# Editing a minibinder against a DUF3293 domain

The target is a DUF3293 domain-containing protein from Gammaproteobacteria.

Target sequence: MMELWQHYKNSIFLCHQRLATHLSFAIVSAQNPAGVNLPAVYNRLLDKQLQAQLQQTGLAYRSVIGSAPDRSFEERSWMVLCDKIQAIALGRLFTQNAIFWVDKNELYLVPVLMQQPEEYLGGFANRLVLLPA

Starting binder sequence: MSPANFPPAKDNSEEYERFLRALLEEMKASPDYEGDLRELLEFLEANPMPDEERFERLMKEFRAILAELEAESQ

Predicted structure:
Amino acid sequence: MMELWQHYKNSIFLCHQRLATHLSFAIVSAQNPAGVNLPAVYNRLLDKQLQAQLQQTGLAYRSVIGSAPDRSFEERSWMVLCDKIQAIALGRLFTQNAIFWVDKNELYLVPVLMQQPEEYLGGFANRLVLLPA
Amino acid sequence: MSPANFPPAKDNSEEYERFLRALLEEMKASPDYEGDLRELLEFLEANPMPDEERFERLMKEFRAILAELEAESQ
């Protein structure tokens, strides 16, 4: 849906730590698959399953919150040190409409279930909001 | 445990049932088992499985569990 794609394009990322600008990584959520709002307990189990998948494959990961700019919608996500093919596979495994890809501070919105062209969103650092410790 | 296949379909109904049962186990350890189960049932009423016989059986079972929890909290 065009409305969901525009929502994803405006995402900001809430994090407790700055990241080095030379890193390449994915931002992937297991929550609300296909854009369907799920009960909190359902999303919690999906989060556990994604975390278990990352642990099983040995990928380094860190917690991040994907958010609307006004924080009216927030979704737990993970920054994952992987290649882009792995990132898309993770998104597909958890039925995600799209994922984010960061290539040395360049942020991209990458379709998975949605039929949209991949879109450059500007610098990742411009979308990062540091949370107090 | 396998990730849930969503939305449910006839060709993944057994896997989806296994996911729902894992979810029920998670809710047992939850601080608000009754409230979480009520919310799940409300979601499932709005989003039924295509496998109607399996769905009716699961809903009957989950509703019975909720009724027992509601009786215990009185």
């Amino acid at each position: 849906m065009m409305e969901l794609w525009q929502h994803y394009k405006n995402s900001i990322f809430l994090c407790h730590q700055r990241l080095a600008t030379h890193l390449s990584f994915a931002i992937v959520s297991a929550q609300n698959p296909a854009g369907v709002n799920l009960p909190a307990v359902y999303n919690r189990l999906l989060d556990k399953q994604l975390q278990a998948q990352l642990q099983q494959t040995g990928l380094a990961y860190r917690s991040v919150i994907g958010s609307a700019p006004d924080r009216s919608f927030e979704e737990r996500s993970w920054m994952v040190l992987c290649d882009k093919i792995q990132a898309i596979a993770l998104g597909r495994l958890f039925t995600q409409n799209a994922i984010f890809w960061v290539d040395k501070n360049e942020l991209y919105l990458v379709p998975v279930l949605m039929q949209q062209p991949e879109e450059y969103l500007g610098g990742f650092a411009n979308r990062l909001v540091l949370l107090p410790a | 445990m396998s990730p849930a296949n969503f939305p449910p379909a006839k060709d993944n109904s057994e896997e989806y049932e296994r996911f729902l049962r894992a979810l029920l186990e998670e809710m047992k350890a939850s601080p608000d088992y009754e409230g979480d189960l009520r919310e799940l049932l409300e979601f499932l009423e709005a989003n039924p499985m295509p496998d109607e016989e399996r769905f009716e059986r699961l809903m009957k079972e989950f509703r019975a569990i909720l009724a027992e929890l509601e009786a215990e909290s009185q």

Every structure and binding verdict here comes from computation, with no experimental measurement behind it.

## 1. F19->Y

Does F19->Y make predicted binding tighter, looser or the same? Looser. In the binder's first helix, F19 lies against target Y42, L45, L46 and Q49. Tyrosine keeps all but Q49. Elsewhere, binder Y16 loses its hydrogen bond to target Y42 and binder L23 leaves target V41, although binder E39 gains a hydrogen bond to the target's A40 backbone. The added hydroxyl may be awkward on this largely nonpolar patch. F19 stays.

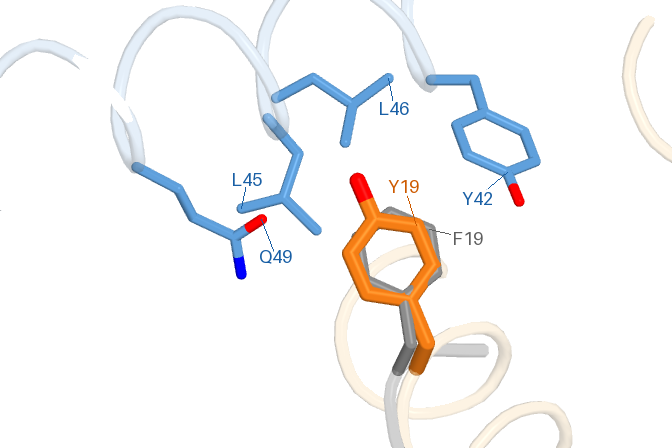
F19->Y beside target Y42, L45, L46 and Q49, with the old side chain in gray, the new one in orange and target residues in blue. Each close-up shows one of several predicted models, with close polar atoms joined by dashes; the text goes by what most predictions agree on, which may be fewer bonds.

## 2. A22->Y

Would A22->Y make the binder better? Probably not; it looks far worse. A22, also in the first helix, only grazes target L45. With tyrosine there, the binder has no reliable modelled placement, so no new contacts can be described. A large ring may simply not fit where a methyl group does. The alanine is kept.

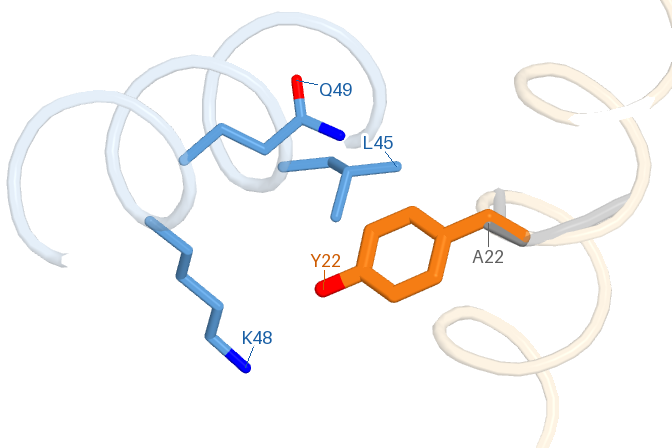
A22->Y, with the variant overlaid on the earlier design's pose, near target L45, K48 and Q49.

## 3. E39->G

If the binder carries E39->G, is its binding expected to get stronger? No, it is predicted to weaken. E39, in the second helix, rests on target P39, which glycine hardly reaches. Binder F43 gains contact with target Y42, but binder P3 comes away from target L93 and F94. Glycine removes a charge and tends to destabilize helices, and either effect could contribute. The edit is dropped.

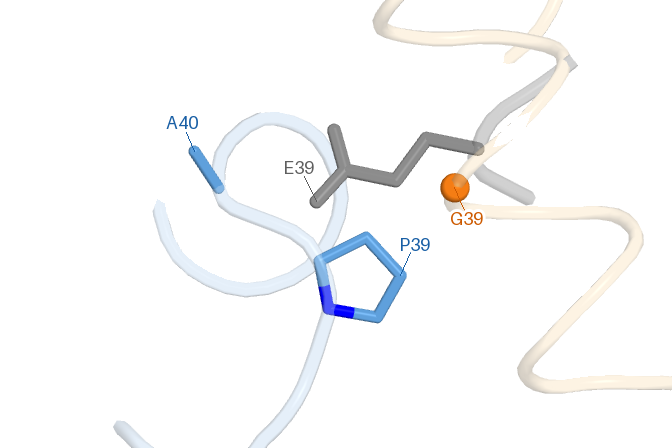
E39->G next to target P39 and A40.

## 4. F43->E

What is the computed verdict on F43->E? Much looser. From the second helix, F43 covers L38 and P39 in a target loop, and the glutamate variant yields no trustworthy pose. These nonpolar residues offer nothing to compensate a charge, so trading the ring for a carboxylate probably removes an important hydrophobic anchor. The parent sequence is unchanged.

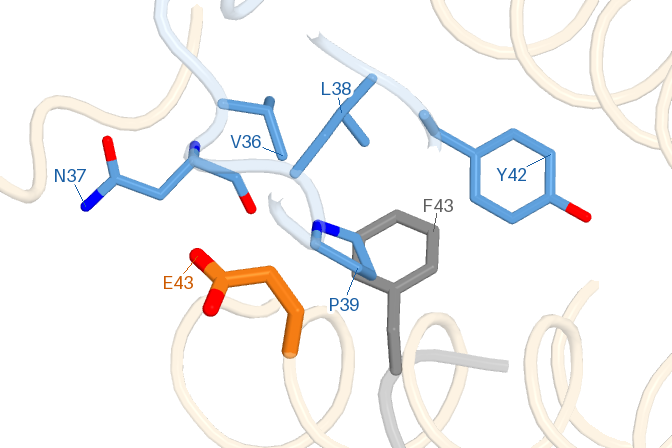
F43->E beside target V36, N37, L38, P39 and Y42.

## 5. L40->Y

Is L40->Y likely to improve the binder? Probably not; the prediction is far worse. L40 sits in the second helix and just brushes target P39 and Y42. With tyrosine, the binding arrangement becomes too uncertain to interpret. The ring might crowd the interface or disturb the binder's own core, but the contacts cannot tell us which. L40 remains.

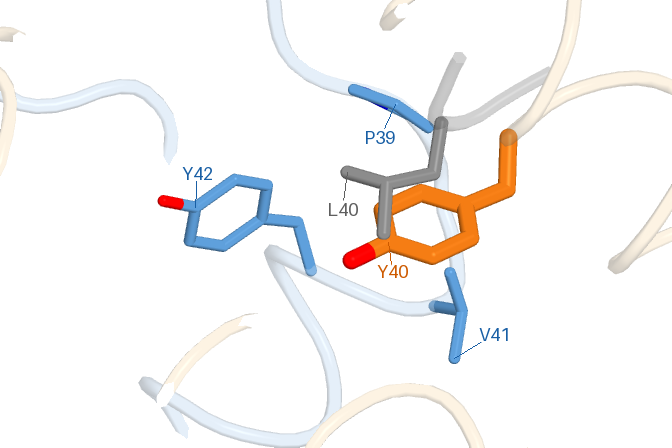
L40->Y near target P39, V41 and Y42.

## 6. F43->W

Would a binder with F43->W hold the target more strongly? Yes, binding is predicted to strengthen. Tryptophan keeps phenylalanine's contacts with target L38 and P39 and also reaches Y42. Its broader ring plausibly covers more of the surface that glutamate fails to suit.

The pose shifts too. In the binder's N-terminal loop, P3 releases target L93 and F94, while F6 leaves target V36, settles against Q49 and L93, and forms a backbone-to-backbone hydrogen bond with L93. Some of the gain may come from this rearrangement. The variant becomes the parent sequence.

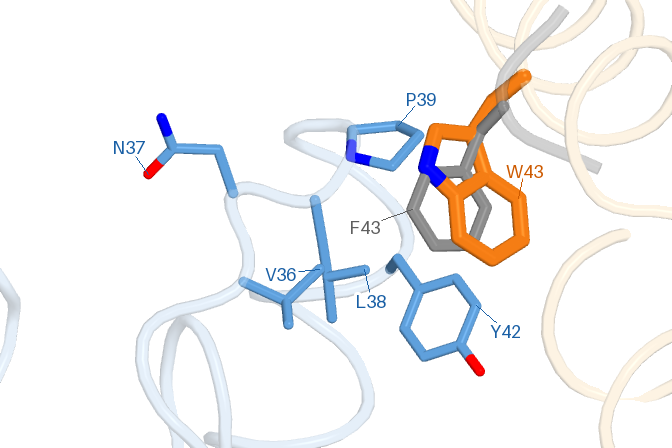
F43->W with target V36, N37, L38, P39 and Y42.

## 7. Y16->L

Tighter, looser or the same with Y16->L? Much looser, by prediction. Y16, in the first helix, hydrogen-bonds to target Y42 in the starting model but only skims it in the current parent sequence, as does leucine. Farther along the helix, binder E26 loses its contact with target V41 and its salt bridge to R44. The local contacts do not explain so large a drop; tyrosine may help to position the helix. Y16 is retained.

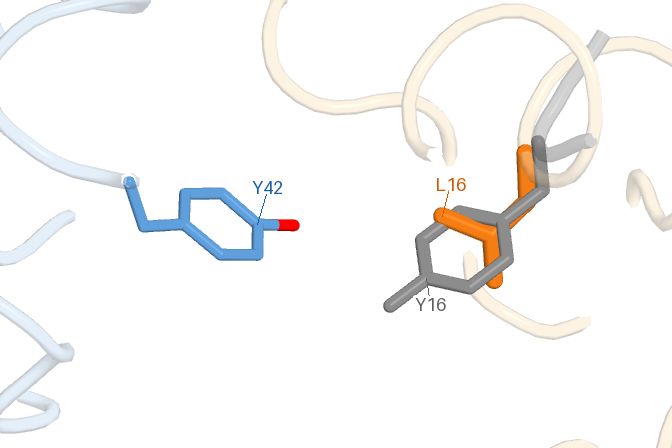
Y16->L beside target Y42.

## 8. F6->M

Would F6->M give a better binder? Probably not; it looks much worse. The side chain of loop residue F6 nestles against target Q49, L93 and F94, while its backbone hydrogen-bonds to L93 and T95. Methionine makes no lasting contact with the target. Binder E26 also loses its salt bridge to target R44, though binder W43 gains a hydrogen bond to the target's N37 backbone. A flat, rigid ring seems to seat this loop in a way that a flexible hydrophobic chain cannot. F6 stays.

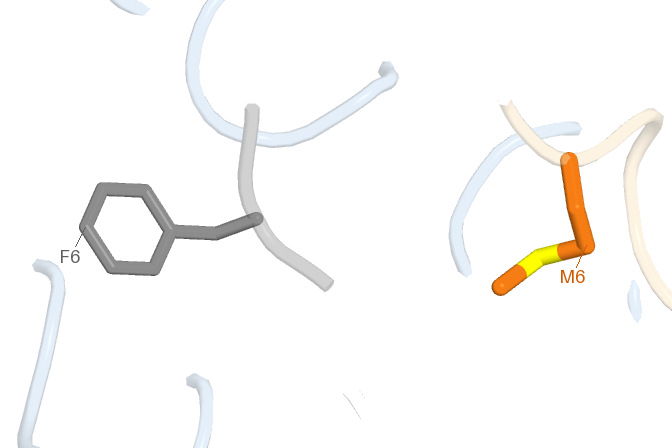
F6->M, with the old binder overlaid on the new pose and no target residue close enough to draw.

## 9. L23->M

If the binder carries L23->M, does modelled binding get stronger? No, it weakens instead. L23, in the first helix, meets target Y42 and L45, and methionine adds V41. However, binder E26 loses both its contact with V41 and its salt bridge to target R44. The longer side chain may nudge the helix out of place, so touching more of the target need not help. The edit is set aside.

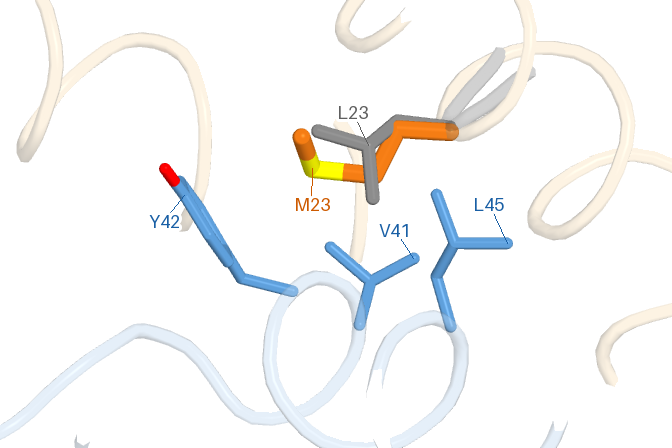
L23->M against target V41, Y42 and L45.

## 10. M27->A

Which way does M27->A move predicted binding? Tighter. M27, in the first helix, leans on target V41, which alanine scarcely touches. Binder L40 now contacts V41, and binder E39 hydrogen-bonds to the target's A40 backbone. Meanwhile, binder F6 picks up target L46 but gives up its packing on L93 and its hydrogen bonds to L93 and T95.

With gains and losses mixed, the cause is uncertain. Removing bulk may let the helices settle around target V41, and alanine suits a helix well. A27 joins W43 in the parent sequence.

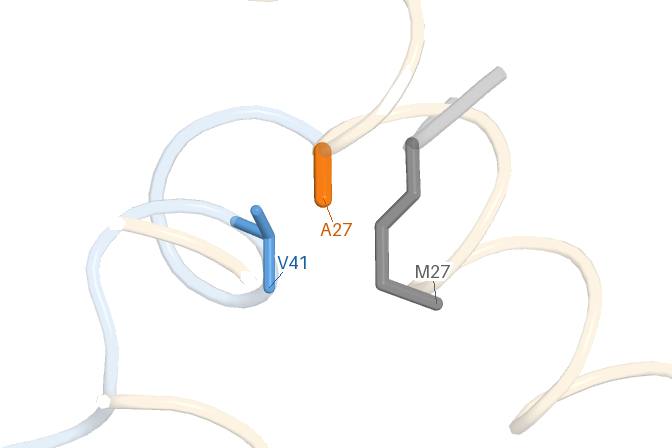
M27->A next to target V41.

## 11. L23->V

Would L23->V improve the design? Probably, yes; predicted binding is better. In the current parent sequence, L23 touches target V41, Y42 and L45, and the shorter valine reaches them all. Binder F6 leaves target L46 and recovers its packing on L93 and its hydrogen bonds to L93 and T95. The recent contacts of binder E39 with target A40 and binder L40 with target V41 disappear.

Together with the methionine result, this suggests that the patch prefers a compact hydrophobic side chain. V23 is carried forward.

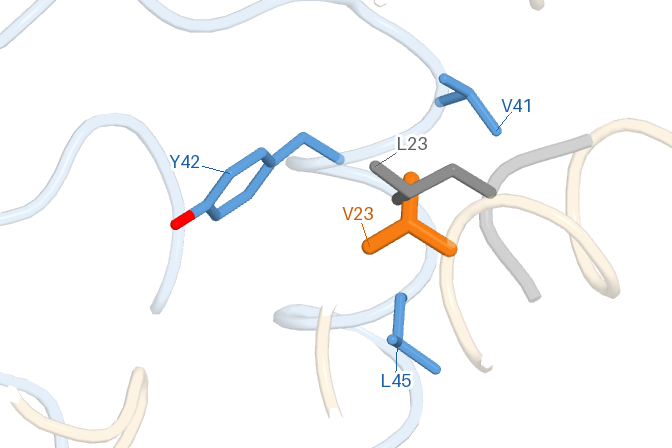
L23->V against target V41, Y42 and L45.

## 12. P7->R

Is binding expected to strengthen if the binder carries P7->R? No, it is expected to weaken. P7, in the N-terminal loop, fits against target P33, Y42 and L46, whereas arginine finds no stable partner. The neighboring binder F6 also loses target Q49 and L93, including the backbone hydrogen bond with L93. Proline probably both stiffens the loop and matches this nonpolar surface better than a long, charged side chain. P7 is kept.

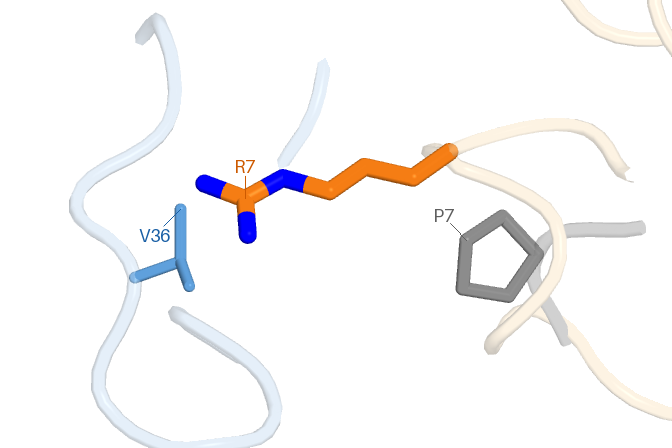
P7->R, with the old binder overlaid on the new pose, near target V36.

## 13. F19->L

Is F19->L predicted to bind more tightly, more loosely or the same? About the same. F19 spans target Y42, L45 and L46, while leucine keeps only Y42. The binder's loop rearranges: P3 meets target F94, and F6 trades target Q49 and L93 for P33 and V36. These new contacts may offset the losses. A ring appears dispensable here, and leucine, unlike tyrosine, keeps the position wholly nonpolar. With no clear gain, F19 stays.

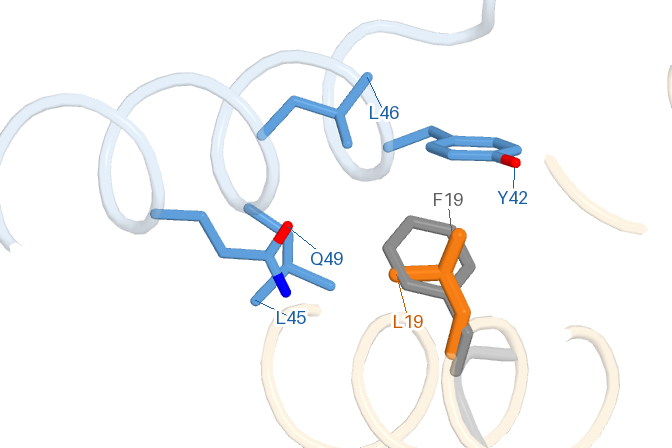
F19->L beside target Y42, L45, L46 and Q49.

## 14. E39->D

Would E39->D make the binder better? Probably not; the prediction looks essentially unchanged. Aspartate is shorter than glutamate and makes only glancing contact with target P39, with no other contacts changing. Glycine also loses this packing but fares worse, in an earlier parent sequence. That hints that keeping the charge, or avoiding glycine's flexibility, matters more than the contact itself. E39 remains.

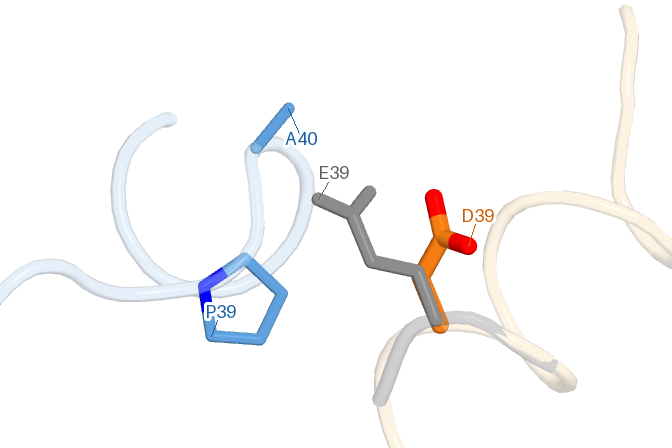
E39->D next to target P39 and A40.

## 15. F6->Y

With F6->Y, would the binder grip its target more strongly? No, computed binding stays about the same. Tyrosine reproduces phenylalanine's packing on target Q49, L93 and F94 and its backbone hydrogen bonds to L93 and T95. Binder N5 adds a hydrogen bond to the target's R92 backbone, without evident benefit. Set beside methionine, this suggests that the ring is what counts and that a hydroxyl is tolerated. The parent sequence keeps F6.

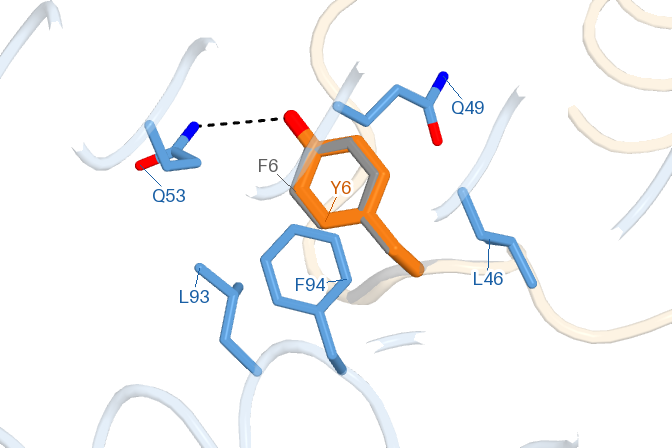
F6->Y among target L46, Q49, Q53, L93 and F94.

## 16. W43->I

What is the predicted verdict on W43->I? Much looser. In this parent sequence, W43 lies across target L38, P39 and Y42 and hydrogen-bonds to the N37 backbone. Isoleucine retains only L38 and P39, and it lacks the ring NH that can donate that bond. Binder F6 moves from target Q49 and L93 to V36 and Y42, and binder F19 gains target Q49. Hydrophobicity alone seems insufficient at position 43, where a broad aromatic face fares best. W43 stays.

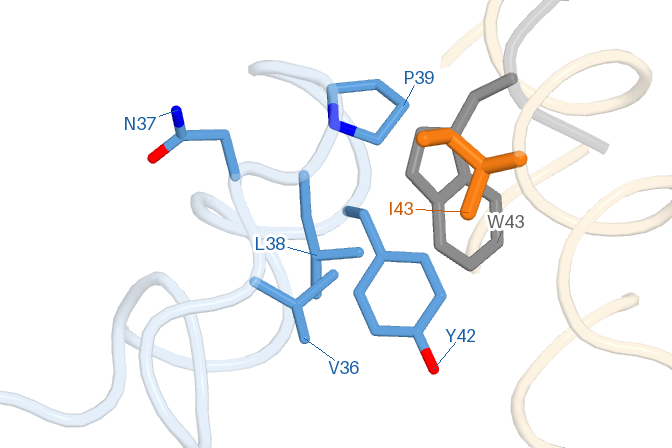
W43->I beside target V36, N37, L38, P39 and Y42.

## The resulting design

The best design combines F43->W, M27->A and L23->V. It is predicted to bind far better than the starting binder, and its interface is modelled with confidence.

Final binder sequence: MSPANFPPAKDNSEEYERFLRAVLEEAKASPDYEGDLRELLEWLEANPMPDEERFERLMKEFRAILAELEAESQ

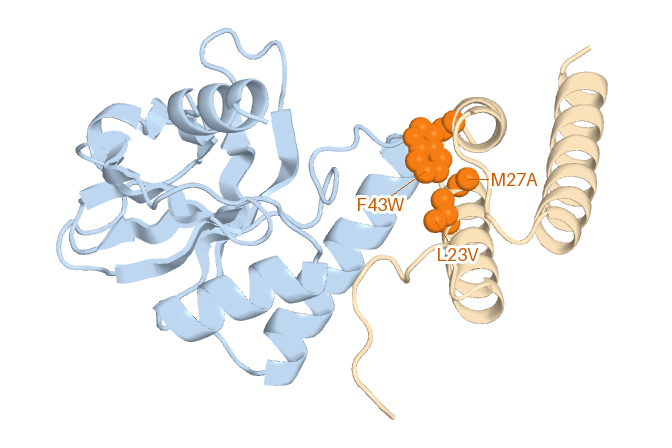
The whole final complex, with the target in pale blue, the binder in pale orange and side chains that differ from the start as orange spheres.

## What does this target want from a binder?

The predictions favor well-fitted nonpolar contacts around target Y42, with aromatic anchors on either side. At binder position 43, tryptophan does best, covering target L38, P39 and Y42 and bonding to the N37 backbone. At binder position 6, phenylalanine or tyrosine sits against target Q49, L93 and F94, supported by backbone hydrogen bonds. Binder P7 adjoins it, on target P33, Y42 and L46.

Along the binder's first helix, the models favor tyrosine at 16, phenylalanine or leucine at 19, compact valine at 23 and alanine at 27. Binder E26 forms salt bridges with target R44 and K48, and binder D36 with R44, though neither binder position is tested by an edit. Either acidic residue serves at binder position 39.

The predictions argue against tyrosine at binder positions 19, 22 and 40, methionine at 6 or 23, leucine at 16, arginine at 7, glycine at 39, and glutamate or isoleucine at 43. In these models, extra bulk pays off over the target's L38 and P39 loop, while smaller side chains do better beside its V41.